Nanobody substitutions against a Priestia phage head closure protein

The target is the phage head closure protein from Priestia: MLYRDIAYLITTEIQKISGVQKLVSTGKQMVFVNKKDIGTQEFYLASQSGIKLELMLNMHTLDYNSQEYLEFNSKTYKIIRTYDKGEQIELKCQAYGGKF

The starting nanobody, numbered sequentially rather than by an antibody scheme, is: QVQLVESGGGLVQTGGSLRLSCAASGRTFSLYTMGWFRQAPGKEREFVSSIRWSGGSTFYANSVKGRFTISRDNAKNTVYLQMNSLKAEDTAVYYCAASNLVQFEMSPADEDNYWGQGTQVTVSS

The two are predicted to dock like this:
């Protein structure tokens, strides 16, 4: 499968800074991805769970290392769920409005 | 694809301790969030604790915080639940679960979960 896009997987950790827990970016990994269209049923099912499904990406499974956030087209997304398809993994994502 | 086997259940007195183990086999276990659930007779299966592979973040139900500790041994593909200060209300069948959910809100109704067969924990006075 040829990949047409890139994304940046964001490595994070929670650090206690001045007595307050903060989510901190500790690194980014560029990966090749394909964006998938969100089907009507997928959108409806996610909405029933209170999740606004806004992005789905496919990438090589071996490039994924359990990151919880990513950047795609200059927007940050929270990775909600992964689906291991063998050589490829599908990332189901929701827009993230927070800061690192 | 993922197979989970629990062990370590048994009969214990109130105030006692048990350590549950969940051995995972199959596809790469590091892609999953691992968790423990429990189900008492006549009740719905409820969340107990979970551990995320990346970062080692752990989460606990309010009813077990401070008493239970979840941990993992990546070399052995095994997740543990150390249960201390056991109470009668902890009596249940305990299930190990693996979820493709990246965030920490595992649900017992999630059709994508892999489940073990369960191990009985009985806490007596």

Nothing here is measured in a lab: every structure and outcome is a computational prediction.

The first mutant combines Trp53Asp in CDR2 with Asn100Asp in CDR3. Trp53 rests against target Ser66, while Asn100 hydrogen-bonds to target Arg81 and the Thr82 backbone. Built into the starting design, the pair is predicted to loosen binding. The mutant cannot be placed reliably on the target, and neither substitution can be blamed alone.

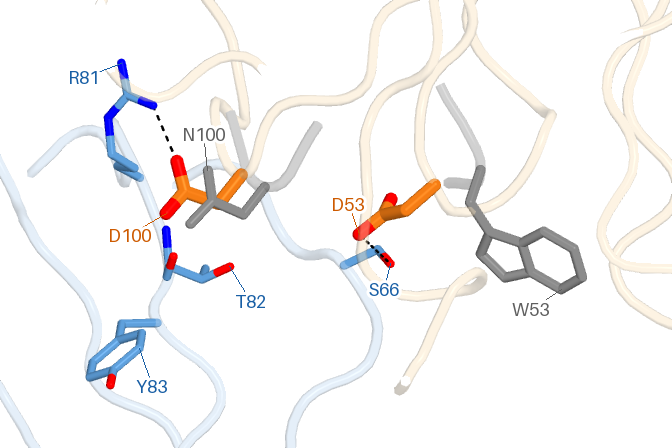
Trp53Asp and Asn100Asp near target Ser66, Arg81 and Thr82, with old side chains gray, new ones orange and target residues blue. The close-ups each come from a single predicted structure, whose polar contacts are dashed; the description keeps to bonds found in a majority of the models.

Asn100Arg changes only the asparagine that bonds to target Arg81 and Thr82. It appears to compromise predicted binding. No dependable pose emerges, but a long, positive side chain plausibly fits poorly beside target Arg81.

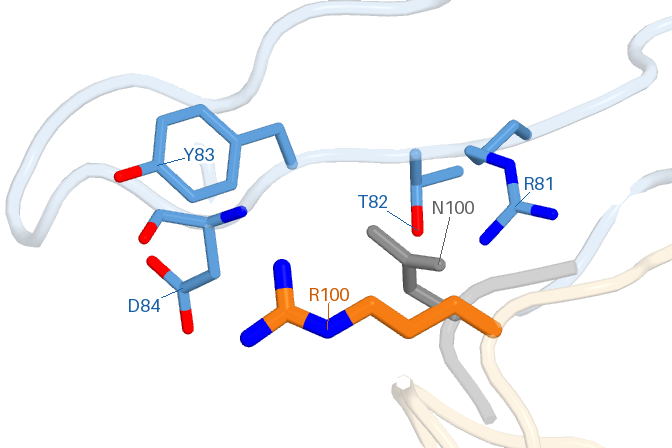
Asn100Arg with target Arg81, Thr82, Tyr83 and Asp84.

Arg52Leu with Asn100Val replaces the same asparagine and a CDR2 arginine that hydrogen-bonds to target Tyr64 and forms a salt bridge with Glu68. Predicted affinity is diminished versus the starting design. The pose is uncertain, though neither hydrophobic side chain could make the original polar contacts.

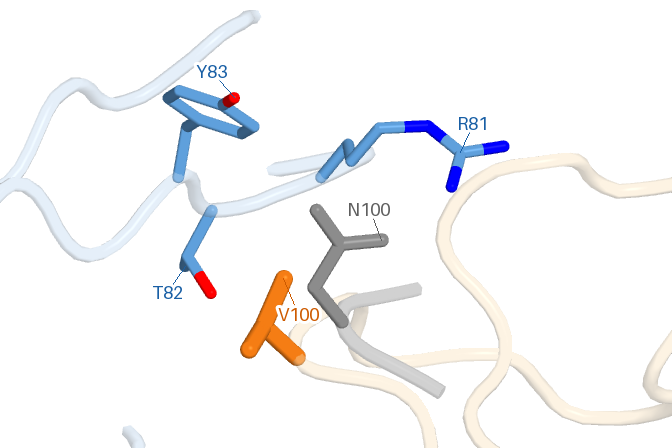
Asn100Val, laid onto the earlier pose, with target Arg81, Thr82 and Tyr83.

Asn100Ile puts a branched hydrocarbon where the amide meets target Arg81 and Thr82. In the starting design, it loosens modelled binding. Again there is no trustworthy pose; together with Asn100Arg, this suggests that the site prefers a compact hydrogen-bonding group.

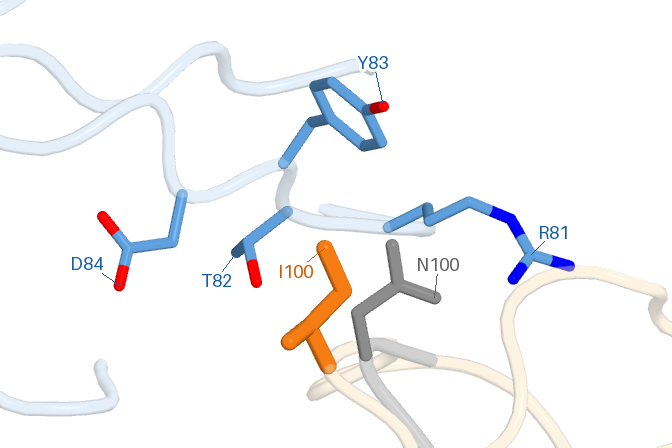
Asn100Ile, laid onto the earlier pose, with target Arg81 through Asp84.

Arg52Lys keeps the positive charge at the position contacting target Tyr64 and Glu68. It appears to boost predicted binding and gives the best design so far. Lys52 retains the salt bridge but drops the Tyr64 hydrogen bond, and binder Leu31 gains packing against target Ile89. The charge pairing probably matters more than the lost bond.

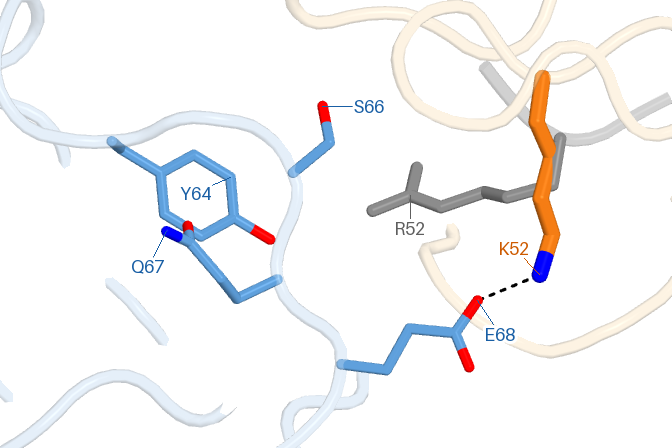
Arg52Lys with target Tyr64, Ser66, Gln67 and Glu68.

Lys52Ser with Asp110Asn neutralizes two binder residues that form salt bridges with target Glu68 and Arg81, respectively. Computed affinity falls far below that of the best design so far. No reliable complex is predicted. Losing both charge pairs is a likely cause, though their shares cannot be separated.

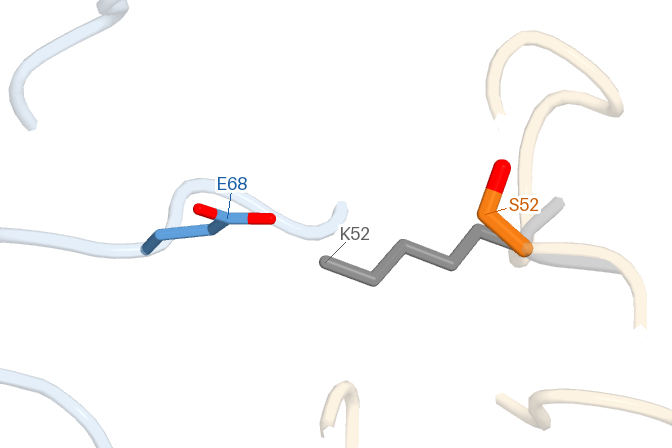
Lys52Ser, laid onto the earlier pose, with target Glu68.

Ser30Arg with Gly55Asp changes a CDR1 serine that grazes target Ser66 and a CDR2 glycine with no lasting contact. Added to the best design so far, they tighten predicted binding, and both are carried forward. Arg30 hydrogen-bonds to the backbone of target Thr61 and Tyr64, Asp55 finds no steady partner, and binder Gln103 loses its packing against target Tyr69. Arginine's reach may explain the gain, but no mutant isolates it.

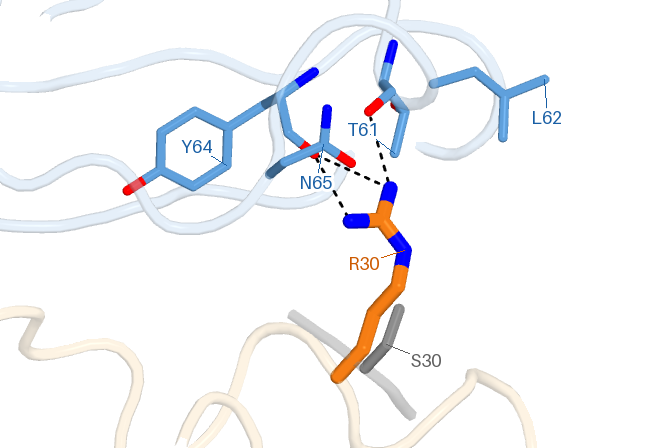
Ser30Arg with target Thr61, Leu62, Tyr64 and Asn65.

Trp53Arg replaces a tryptophan that by now has no consistent target contact. It appears to strengthen modelled binding and is kept. Arg53 lies against target Ser66 and Thr82 and hydrogen-bonds to the latter, while binder Ser54 gains a hydrogen bond to target Glu68. A flexible donor seems to suit this hydroxyl-bearing patch better than a bulky ring.

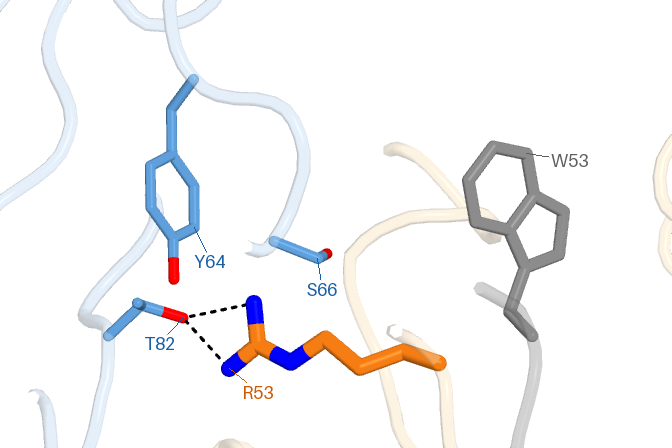
Trp53Arg with target Tyr64, Ser66 and Thr82.

Met106Arg adds charge at a CDR3 position with no stable hold on the target. Predicted affinity is diminished versus the best design so far. Arg106 finds no partner either, yet binder Asn100 loses its contacts with target Arg81 and its side-chain bond to the Thr82 backbone. The effect is probably indirect, through the shape of the loop.

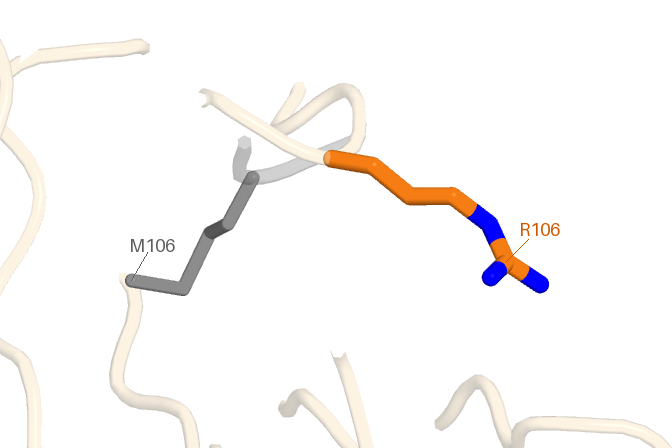
Met106Arg, with the old binder laid onto the new pose and no target residue near enough to draw.

Gln103Gly removes a CDR3 side chain that touches target Glu68 and Lys78 and hydrogen-bonds to the Glu68 backbone. In the best design so far, it preserves predicted binding but is not adopted. Gly103 keeps none of these contacts, while binder Arg27 gains a bond to the backbone of target Asp84. The glutamine's contribution may be small or offset.

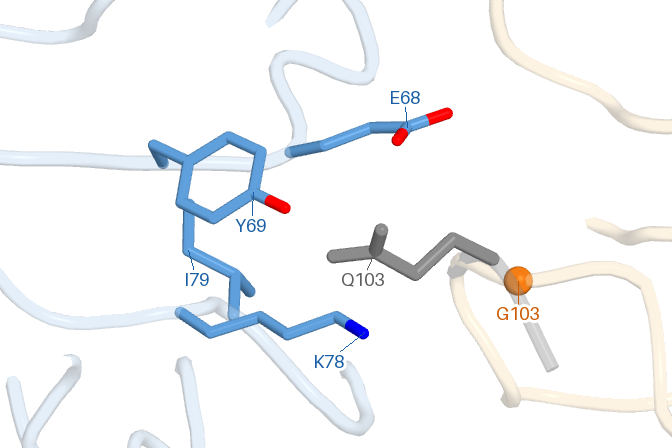
Gln103Gly with target Glu68, Tyr69, Lys78 and Ile79.

Phe104Pro with Met106Arg replaces a CDR3 ring lying against target Lys78 and Ile80, along with the noncontacting methionine. The pair appears to compromise predicted binding severely. Neither new residue engages the target, and binder Asn100 loses the same contacts as with Met106Arg alone. The larger drop suggests an added cost from removing the ring or constraining the backbone with proline.

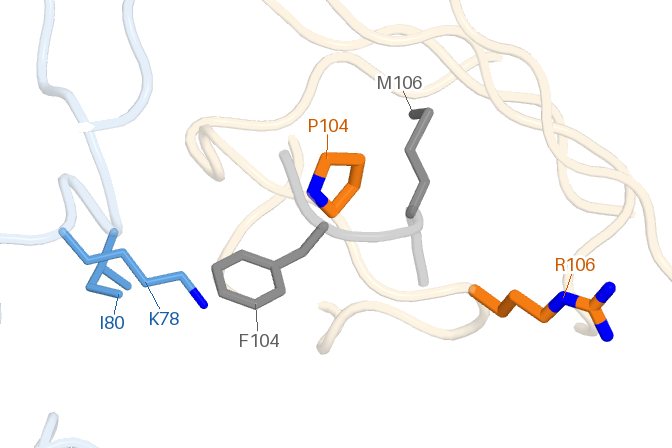
Phe104Pro and Met106Arg with target Lys78 and Ile80.

Arg30Gln with Leu31Ile alters CDR1, where Arg30 bonds to the backbone of target Tyr64 and Leu31 nestles against target Asp84 and Ile89. Expected affinity is lower than in the best design so far. Gln30 and Ile31 make backbone hydrogen bonds to target Ser66 and Thr82, respectively, and Ile31 still meets Asp84, but the Tyr64 and Ile89 contacts disappear. Shorter reach, different branching or both may be responsible.

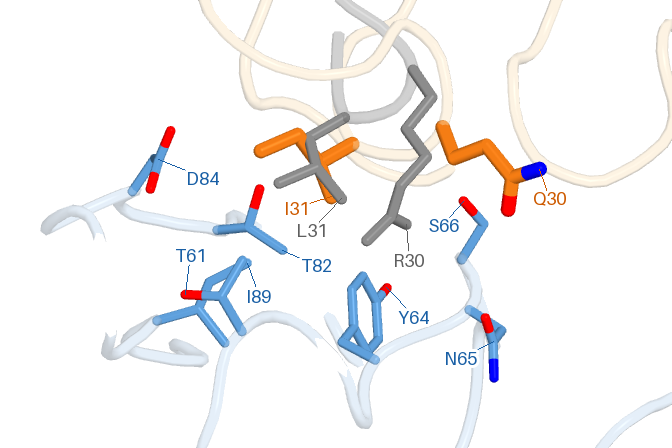
Arg30Gln and Leu31Ile with target Tyr64, Ser66, Thr82, Asp84 and Ile89.

Leu31Trp enlarges the side chain that sits against target Asp84 and Ile89. Introduced into the best design so far, it loosens computed binding. Trp31 meets target Thr61 instead, binder Arg53 loses its packing against target Ser66, and binder Asp55 approaches the like-charged target Glu68. The ring probably shifts the fit, outweighing new polar contacts from binder Arg27 and Arg30.

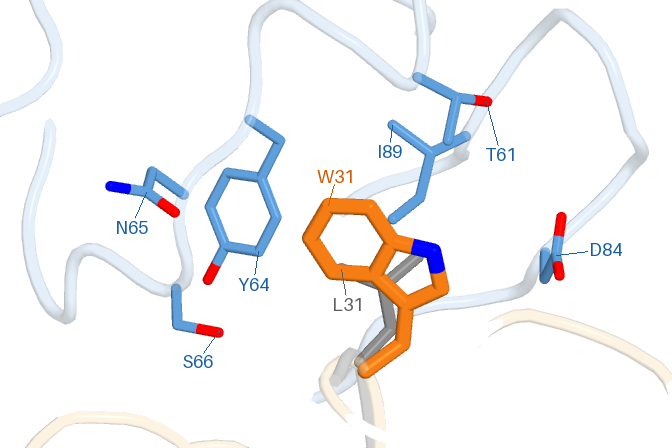
Leu31Trp with target Thr61, Ser66, Asp84 and Ile89.

Glu111Pro changes a CDR3 residue that has no persistent target contact. It appears neutral for predicted binding and is not kept. Pro111 also stays out of the interface, which likely explains the tolerance.

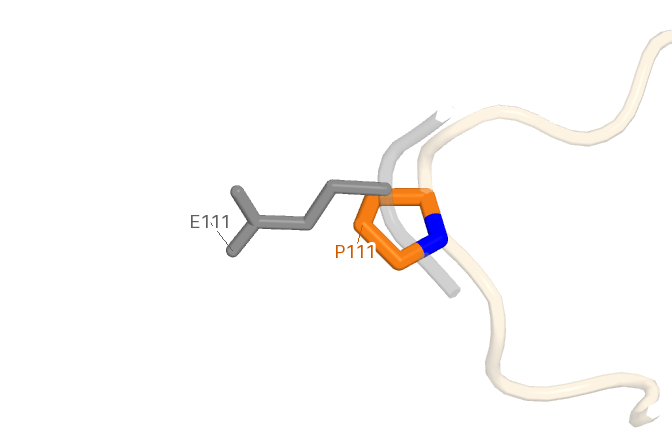
Glu111Pro, with no target residue near enough to draw.

Lys52Arg restores the original residue at the salt bridge with target Glu68. Predicted affinity is about that of the best design so far, so lysine stays. Arg52 only brushes Glu68. Binder Arg27, Thr28 and Arg30 gain contacts while Leu31 and Arg53 lose some packing, changes that may cancel. Lysine's earlier advantage seems to depend on the surrounding sequence.

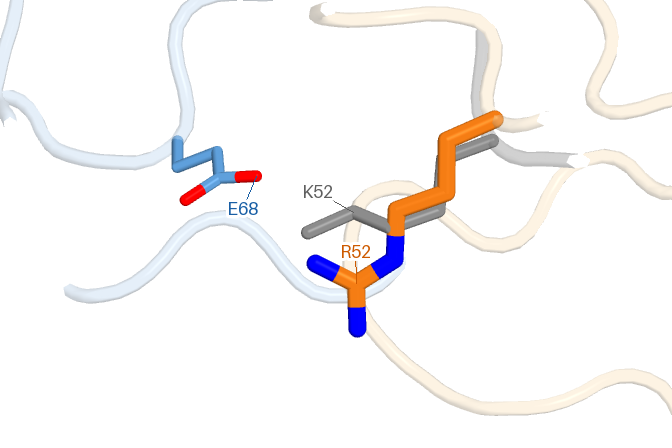
Lys52Arg with target Glu68.

Arg27Lys with Val102Gln changes a CDR1 arginine that skims target Asp84 through Gly86, and a CDR3 valine seated against target Glu68, Ile79, Ile80 and Arg81. In the best design so far, the pair weakens predicted binding. Lys27 bonds to the backbone of target Asp84. Gln102 keeps valine's backbone pairing with target Ile80 and adds hydrogen bonds to Tyr64 and the Gln67 backbone, but loses the Arg81 packing. This site may prefer a compact hydrophobic residue, although neither substitution is tested alone.

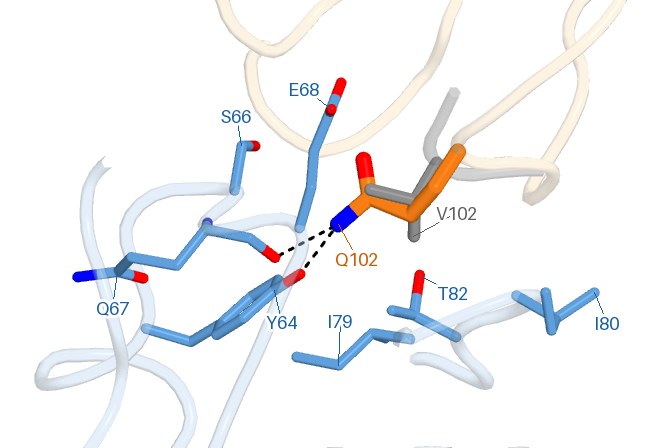
Val102Gln with target Tyr64, Gln67, Glu68, Ile79 and Ile80.

Tyr32Asp replaces a CDR1 ring in only light contact with target Asp84. It appears to compromise modelled binding sharply. Asp32 hydrogen-bonds to target Ser66 and Thr82, and other CDR1 residues gain contacts, but binder Leu31 leaves target Asp84 and Ile89, and binder Arg53 no longer rests on target Ser66. The tyrosine may support the loop's shape, or a negative charge may be unwelcome near target Asp84.

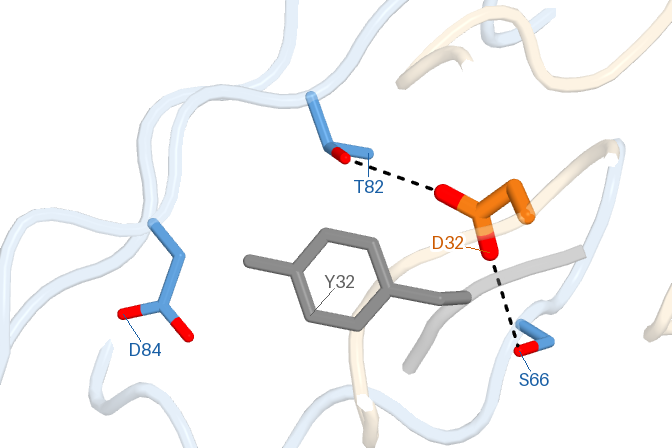
Tyr32Asp with target Ser66, Thr82 and Asp84.

The best design overall carries Ser30Arg, Arg52Lys, Trp53Arg and Gly55Asp, has a confidently modelled interface, and is predicted to bind far better than the start: QVQLVESGGGLVQTGGSLRLSCAASGRTFRLYTMGWFRQAPGKEREFVSSIKRSDGSTFYANSVKGRFTISRDNAKNTVYLQMNSLKAEDTAVYYCAASNLVQFEMSPADEDNYWGQGTQVTVSS

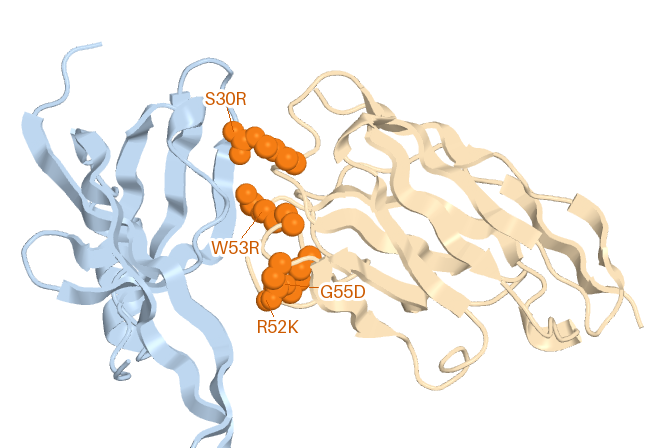
The final complex, with the target pale blue, the binder pale orange and side chains that differ from the start as orange spheres.

The predictions favor a CDR3 that runs along the target strand from Lys78 to Thr82, with binder Asn100 and Val102 pairing with its backbone. Asparagine is preferred at binder position 100. Paired substitutions suggest, less directly, a compact hydrophobic residue at 102, a packing ring at 104 and an acid at 110, which joins binder Asp112 in salt bridges to target Arg81.

In CDR2, the predictions favor lysine or arginine at 52, facing target Glu68, and arginine at 53, reaching target Ser66 and Thr82. In CDR1, they favor leucine at 31 against target Asp84 and Ile89, tyrosine over aspartate at 32, and probably a long hydrogen-bond donor at 30. Binder positions 103 and 111 tolerate the substitutions tried.

The predictions argue against arginine or branched hydrophobic residues at binder position 100, neutralizing 52 and 110 together, tryptophan at 31 and arginine at 106. Residues with little direct contact can still matter, and extra hydrogen bonds do not ensure better predicted binding when existing packing is lost.